The binder covers a patch of β-sheet on a DUF3828 domain-containing protein from Rhodobacterales, where exposed phenylalanines are bordered by charged and polar side chains and an acidic loop. All structures and outcomes described here are computed, and none has been tested in the laboratory.

Target sequence: MKYSPIALSLFFWGSLGLGTANAQGVMFEYFATLSPRDTYSSEGVALNSVCAIVQQDRANVHRFGNPDGEEPDPFFTTSERRAMIQGKCDYDRTHHTVDRIRNRVIGFVFVRVYGSGGQVSRVEIQEAAG

Starting binder sequence: DRSRREMLRRLKRLYLREYRRRGVTSPREERALEDKMREMIAVVAKAEGVPTDEFYREFKALLEEQ

Co-folded model of the target and the binder:
């Protein structure tokens, strides 16, 4: 009687259900203009992923004077919060999107941020080309 | 409804910012921006669960307000 079938079942079902944590609700959303400025870090290093570019865009809005006049968001106001973007972006990876941003082909995106309790679970990035 | 109108106002601000940033001075340039906005409207309409054509008509009406 050391192992309860109920405990094993709950663990099994719980693990499967937790694998879809991206089903959490939208915390907030914003429009962003992804520009060539956003393709370089604040130290001038080229950024090679859309997720890094989205993080830099929020830094440019919140810390560096919002030079593109973009819509602010209520959450990415500190570097610690902006770092939560890393590794959580959901976007179409089938094109050379970084090059398209550098060449001004992508003008703006709709960003939806999922999560709860001050934690980000997914950053959904939707470009205007369907 | 209030959230739909707020989203349309945000889309109008996005359009006007892009209009200025691109330096639109010709009907061709204006049409290109409007086509891009129609695509963004479709993205937002899907996300909000509203009919795309209806949402776009409301956006166009809002742009014509002075």
């Amino acid at each position: 009687m050391k192992y309860s079938p109920i405990a094993l079942s709950l663990f099994f079902w719980g693990s499967l259900g937790l694998g879809t944590a991206n089903a959490q609700g939208v915390m907030f959303e914003y429009f962003a203009t992804l520009s060539p400025r956003d393709t370089y870090s604040s130290e001038g290093v080229a950024l090679n992923s859309v997720c890094a570019i989205v993080q830099q865009d929020r830094a440019n809005v919140h810390r560096f004077g919002n030079p593109d006049g973009e819509e602010p968001d209520p959450f990415f106001t500190t570097s610690e919060r902006r770092a939560m973007i890393q590794g959580k972006c959901d976007y179409d990876r089938t094109h050379h999107t970084v090059d398209r941003i550098r060449n001004r082909v992508i003008g703006f995106v709709f960003v939806r941020v999922y999560g709860s309790g001050g934690q980000v679970s997914r950053v959904e990035i939707q470009e205007a080309a369907g | 409804d209030r959230s739909r109108r707020e989203m349309l106002r945000r889309l109008k601000r996005l359009y006007l910012r892009e209009y200025r940033r691109r330096g639109v001075t010709s009907p061709r340039e204006e049409r290109a921006l409007e086509d891009k906005m129609r695509e963004m409207i479709a993205v937002v309409a899907k996300a909000e669960g509203v009919p795309t054509d209806e949402f776009y008509r409301e956006f166009k009406a809002l742009l014509e307000e002075q």

The 66-residue minibinder lays two helices across this patch. From helix 1, M7, L11 and L14 gather around target F31, while R10 forms salt bridges with target E29 and E71. From helix 2, M40 lies among target F31, F108 and F110. Each round mutates the best design so far, called the reference, and is compared with it.

Round 1 introduces R21F/K36Y/E39Y. Binder R21 touches target T33 and lies near the like charge of R104, while binder K36 and E39 meet target F108 and A128, respectively. The result is a large predicted loss, and the starting design remains the reference. The variant cannot be placed reliably. Three new aromatic rings may be too bulky here, but their effects cannot be separated.

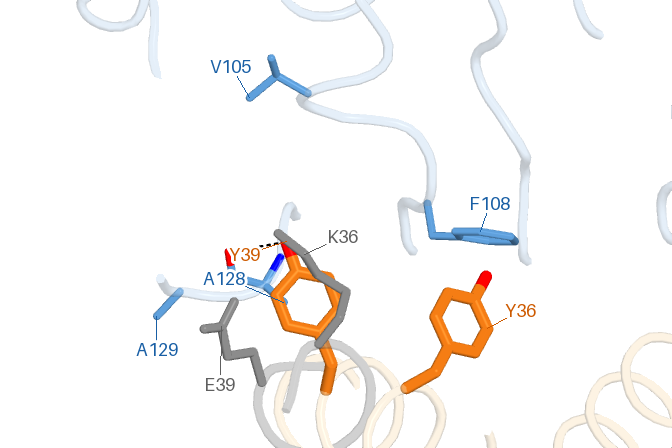
Binder E39Y and K36Y beside target V105, F108, A128 and A129, with old side chains in gray, new ones in orange and target residues in blue. Only one of the repeated predictions is pictured each time, with dashes for its possible hydrogen bonds; some don't hold up in repeat predictions, and the text doesn't count them.

Round 2 tests L14A/E39M/E48Q. Binder L14 contacts target F31 and F108, binder E39 touches target A128, and binder E48 sits near the similarly charged target E29. Predicted binding is essentially unchanged, and the reference stays. A14 and M39 keep the same partners, while Q48 only grazes target E29. Relief of charge repulsion might offset the smaller side chain at position 14.

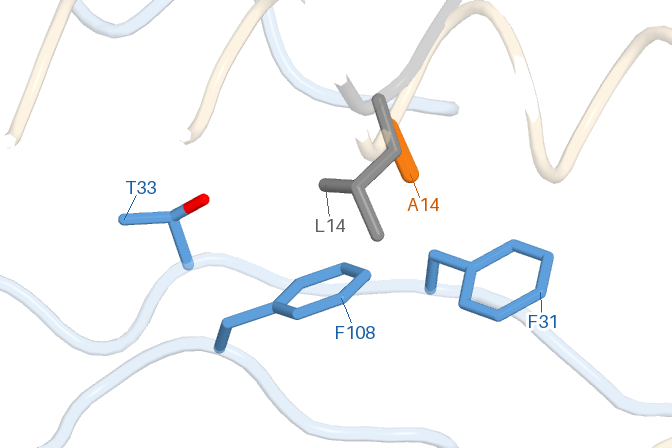
Binder L14A with target F31, T33 and F108.

Round 3, L14F/E48K, changes the same leucine beside target F31 and F108 and the same glutamate near target E29. The pair is predicted to strengthen binding and becomes the reference. F14 contacts both target rings, and K48 forms a salt bridge with target E29, although it also approaches the positive R112. Aromatic packing and the reversal of a repulsive charge are both plausible contributors.

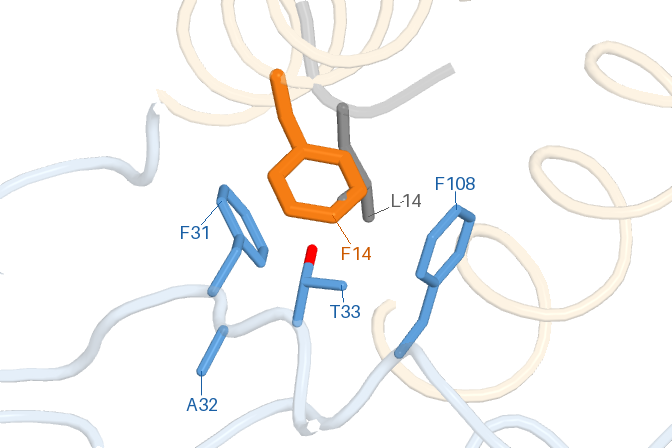
Binder L14F with target F31, A32, T33 and F108.

In round 4, M40V replaces a methionine that spans target F31, F108, V109 and A128. The modelled interaction gets much weaker, and methionine is retained. Valine reaches only F108, and binder F14 and E18 also lose contacts with the sheet. A short, branched side chain probably leaves the center of the interface underfilled.

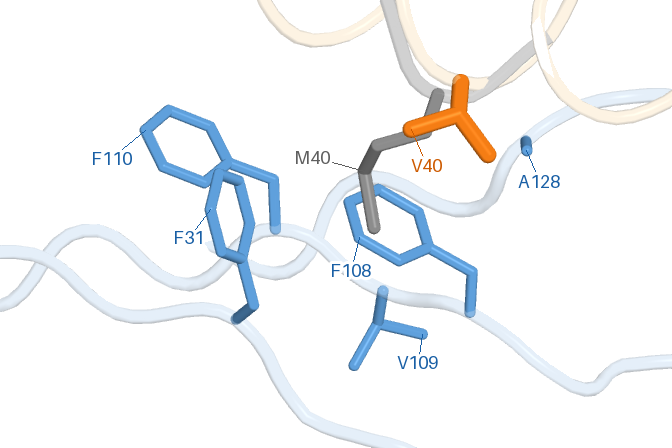
Binder M40V among target F31, F108, V109, F110 and A128.

Round 5 makes A47T, at an alanine that touches target F110 and R112 and hydrogen-bonds to R112 through its backbone. The variant scores above the reference and replaces it. Threonine still touches both residues, but its hydrogen bond goes to target Q126. Its methyl and hydroxyl groups appear to suit this boundary between nonpolar and polar surface.

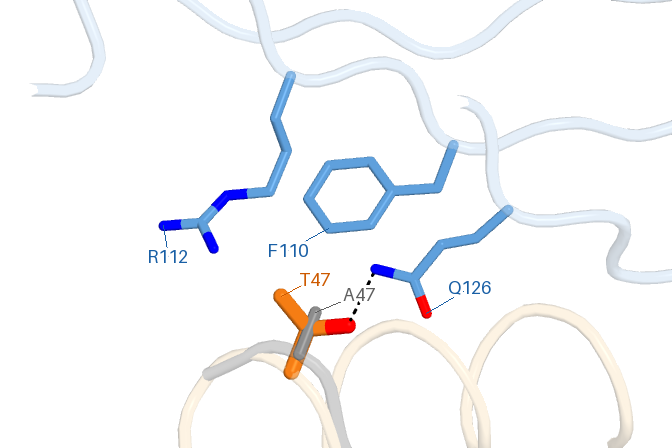
Binder A47T with target F110, R112 and Q126.

Round 6 tests L11I, where the leucine rests against target F31. The mutation is predicted to weaken binding greatly and is dropped. Isoleucine still touches F31, but binder R17, R21 and K36 lose their respective contacts with target E71, D68 and A129. Branching next to the backbone may shift how the helices sit, though the local contact does not explain so large an effect.

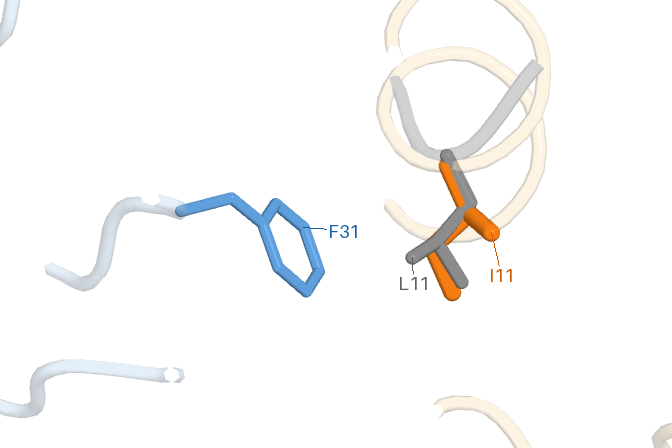
Binder L11I beside target F31.

In round 7, R17N replaces an arginine lying along target E70 and E71 in the acidic loop. This gives a predicted gain and is carried forward. Asparagine touches target G69 and hydrogen-bonds to the backbone of D68 and G69, while binder E39 gains a hydrogen bond to the backbone of target A129. A short amide seems to fit the loop's exposed main chain better than a long, charged side chain.

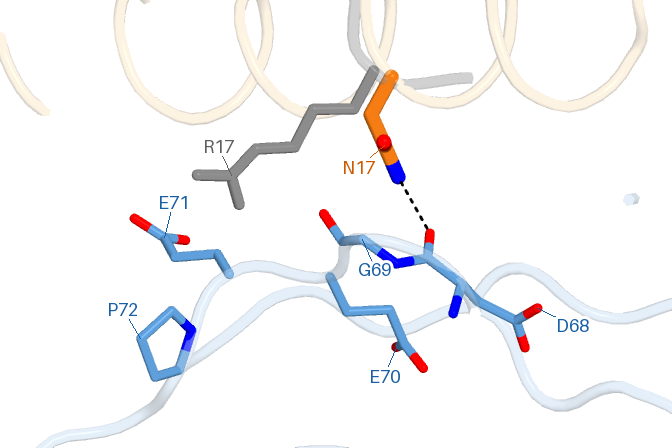
Binder R17N with target D68, G69, E70, E71 and P72.

Round 8 combines L11R/E18D/K36R. Binder L11 contacts target F31, and binder E18 hydrogen-bonds to target T33 and touches F108. Binder K36 lies against target F108 and G130, bonding to the latter's backbone. The variant scores far below the reference and is discarded. No dependable binding arrangement emerges. Placing a charge against F31 is a likely cause, although the other mutations may contribute.

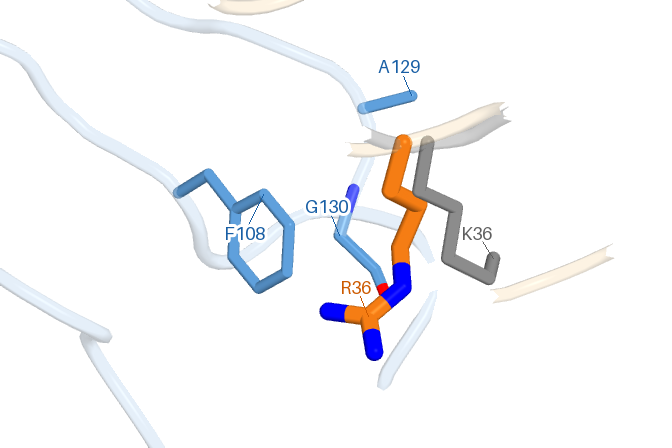
Binder K36R, with the variant laid onto the earlier design's pose, near target F108, A129 and G130.

Round 9 makes K36A alone, shortening the lysine that meets target F108 and G130. The variant scores about level with the reference, which is kept. Alanine still touches F108 but loses both the contact and the hydrogen bond with G130, and binder R22 leaves target F108. These peripheral interactions apparently add little.

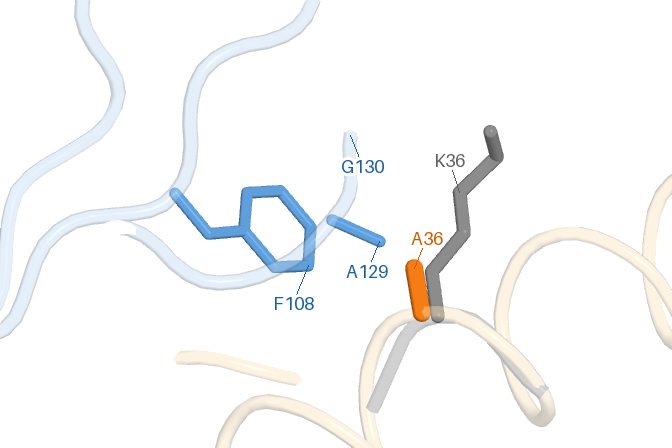
Binder K36A with target F108, A129 and G130.

Round 10 introduces M7W/R20W. Binder M7 contacts target E29 and F31, whereas binder R20 only skims target D68 and G69. A large predicted loss follows, and neither mutation is kept. W7 adds target F110 to its partners, W20 meets target M1 and P5 near the N terminus, and binder K36 loses target G130. The large rings may favor a different, poorer fit despite their new contacts.

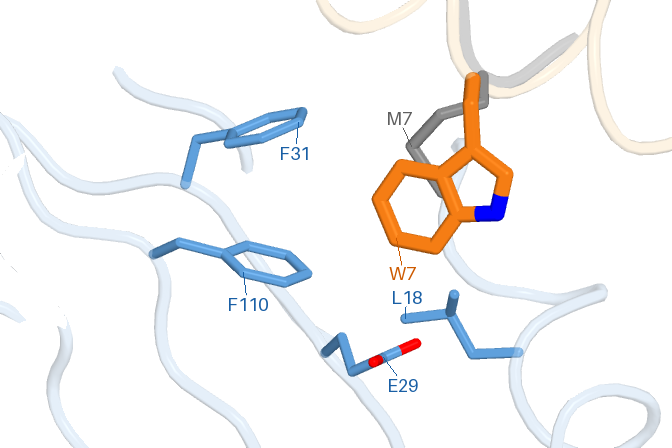
Binder M7W, with the old binder laid onto the new pose, near target L18, E29, F31 and F110.

Round 11 tests L11W/M40E/V43S. Binder L11 touches target F31, binder M40 spans target F31, F108, V109 and A128, and binder V43 meets target F110 and Q126. The modelled interaction gets far weaker, so the reference stands. The variant's position is too uncertain to assign contacts. Added bulk, a buried charge and lost hydrophobic surface could each disrupt the core of the interface.

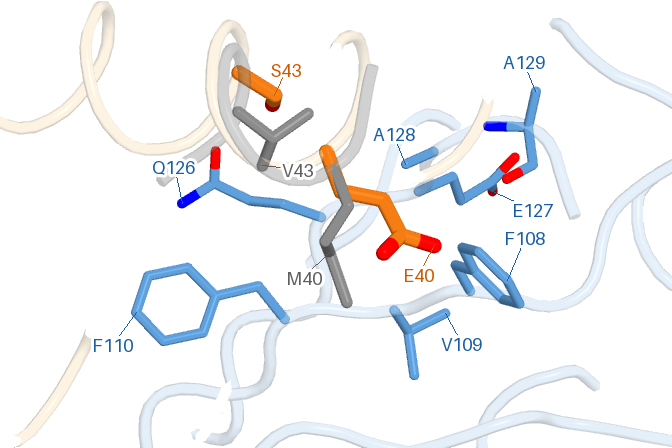
Binder M40E and V43S, with the variant laid onto the earlier design's pose, near target F108 to F110 and Q126 to A129.

In round 12, V43I enlarges the valine beside target F110 and Q126. Predicted binding stays about the same, and valine is retained. Isoleucine keeps both partners and also reaches target A128. Nearby, binder E39 trades its contact with target A129 for a hydrogen bond to the G130 backbone, and binder K36 reaches target A128 but nears the like charge of R100. These small changes may cancel.

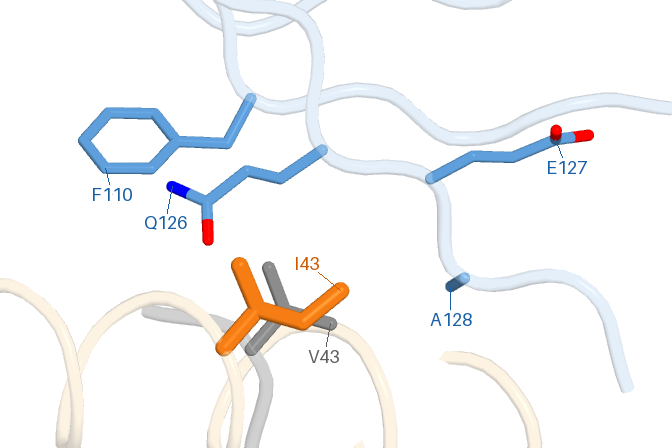
Binder V43I with target F110, Q126, E127 and A128.

Round 13 makes F14R/N17R. Binder F14 covers target F31, A32 and F108, and binder N17 bonds to the backbone of target D68 and G69. The pair is predicted to weaken binding sharply and is dropped. No reliable complex is obtained. Since earlier references carry R17 and still dock, the charge at hydrophobic position 14 is the likelier main cause.

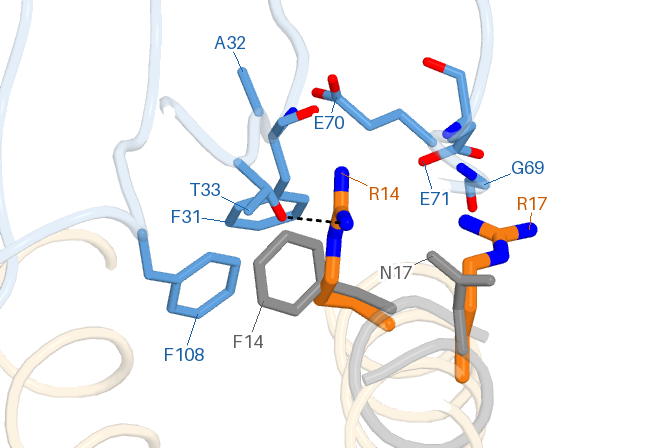
Binder F14R and N17R with target F31 to T33, G69 to E71 and F108.

Round 14 introduces D1S/E18Q/E34L. Binder E18 hydrogen-bonds to target T33 and touches F108, while binder D1 and E34 have no persistent contact with the target. The modelled interaction gets stronger, and all three mutations enter the reference. Q18 keeps the T33 bond and F108 contact and takes over the bonds to the target D68 and G69 backbone from binder N17. Binder F14 and R21 also gain contacts with this loop, while binder E39 loses its bond to target A129. Unlike glutamate, glutamine can donate hydrogen bonds to backbone carbonyls, which may explain the gain. S1 and L34 remain off the interface, but indirect effects cannot be excluded.

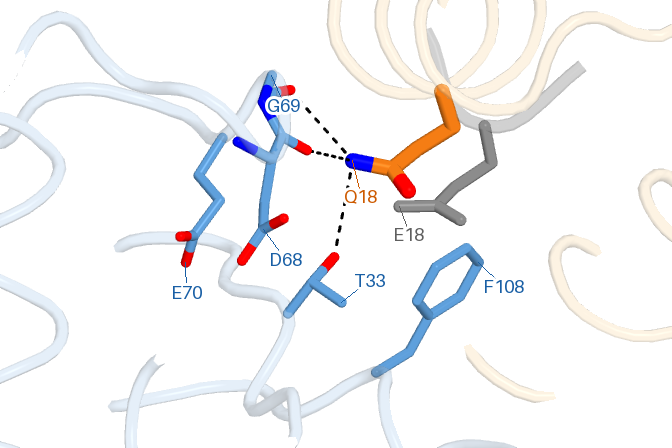
Binder E18Q with target T33, D68, G69, E70 and F108.

Round 15 tests L11Y/R21Q. Binder L11 sits against target F31, and binder R21 touches target G69 and hydrogen-bonds to the N66 backbone. The variant scores far below the reference and is set aside. Y11 still meets F31, while Q21 touches target D68 and lacks the N66 bond. Binder F14, N17 and M40 also lose contacts. Crowding by tyrosine, a looser hold on the loop, or both may be responsible.

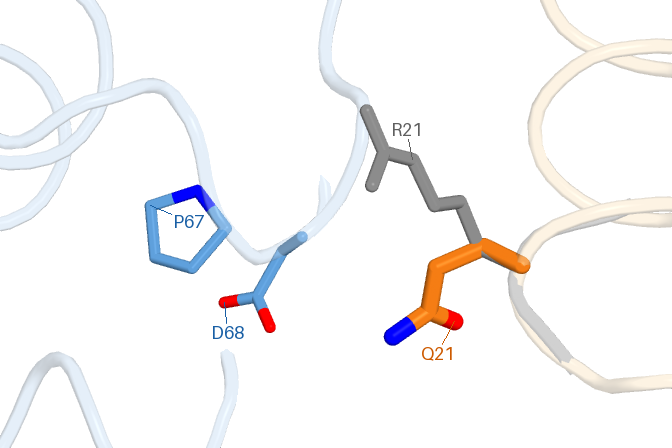
Binder R21Q, with the old binder laid onto the new pose, beside target P67 and D68.

In round 16, M40F changes the methionine contacting target F31, F108, V109 and A128. There is no appreciable predicted change, and the reference stays. Phenylalanine keeps the first three partners and exchanges A128 for F110, which binder V43 no longer touches. Alongside the valine result, this suggests that the site needs a hydrophobic side chain long enough to span the sheet, whether aromatic or not.

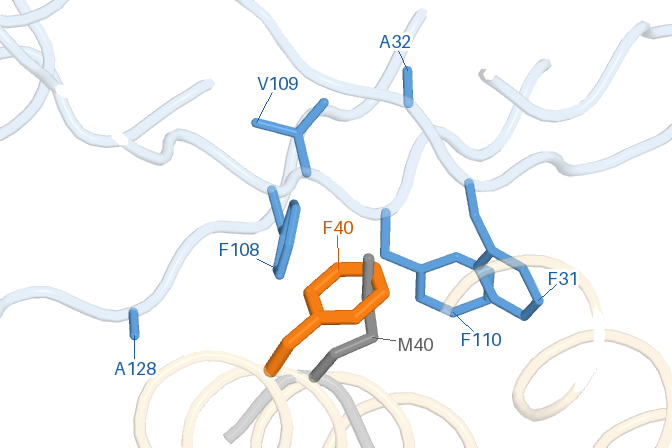
Binder M40F among target F31, A32, F108, V109, F110 and A128.

Round 17 makes L11A, shortening the leucine that contacts target F31. The predicted loss is large, and leucine is kept. The variant has no well-defined placement on the target. Alanine is probably too small to cover F31, and the earlier isoleucine result suggests that shape matters here as well as size.

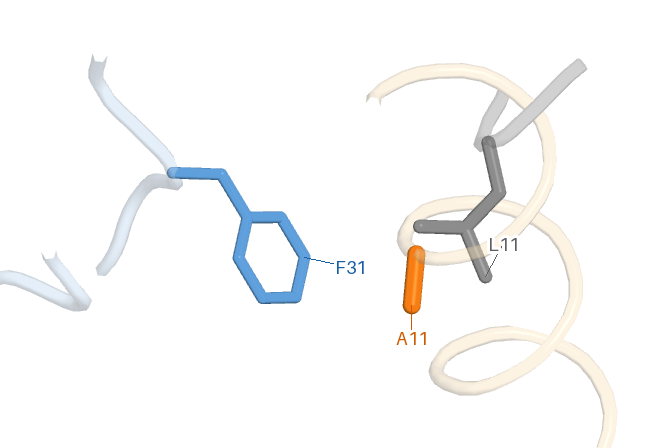
Binder L11A beside target F31.

Round 18 tests Q18S, at the glutamine that touches target F108 and hydrogen-bonds to T33 and the backbone of D68 and G69. The mutation is predicted to weaken binding and is not adopted. Serine makes only glancing contact with T33 and F108. Binder N17 regains a bond to target G69, but binder F14, R21 and R22 lose contacts. Serine appears too short to link sheet and loop.

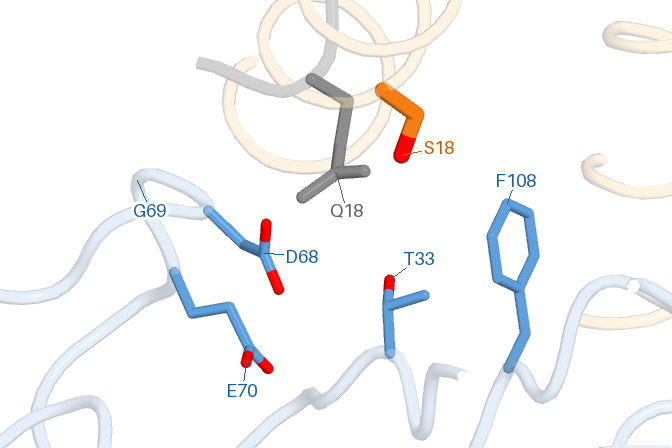
Binder Q18S with target T33, D68, G69, E70 and F108.

The best design overall is the reference from round 14, which carries D1S/L14F/R17N/E18Q/E34L/A47T/E48K. It scores far above the starting design, and its interface is predicted with confidence.

Final binder sequence: SRSRREMLRRLKRFYLNQYRRRGVTSPREERALLDKMREMIAVVAKTKGVPTDEFYREFKALLEEQ

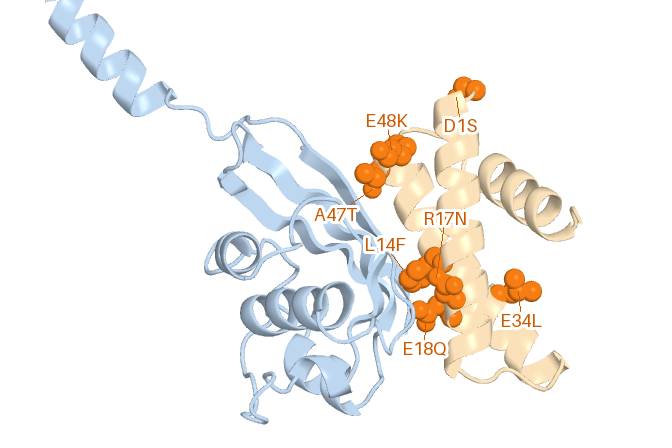
The whole final complex, with the target in pale blue, the binder in pale orange and side chains that differ from the start as orange spheres.

Against this target, the predictions favor a closely fitted hydrophobic surface over F31, F108 and F110, supplied mainly by binder M7, L11, F14, M37, M40, V43 and V44. Position 11 favors leucine, since even isoleucine brings a large predicted loss. Position 40 needs the reach of methionine or phenylalanine, and position 43 accepts valine or isoleucine. Position 14 appears to tolerate a range of nonpolar sizes, and the predicted gain with phenylalanine is seen only together with K48.

Around this core, the predictions favor polar side chains matched to nearby partners. Amides at binder positions 17 and 18 suit the backbone of target D68 and G69, with glutamine also reaching target T33. Binder T47 bonds to target Q126, and binder R10 and K48 pair with target E71 and E29, respectively. Binder position 36 can be shortened to alanine at little predicted cost. The clearest changes to avoid are small or β-branched residues at positions 11 and 40 and a short side chain at position 18. Charges in the hydrophobic core and added bulky aromatics at positions such as 7, 11, 20 and 21 also look unfavorable, although that evidence comes only from combined mutations.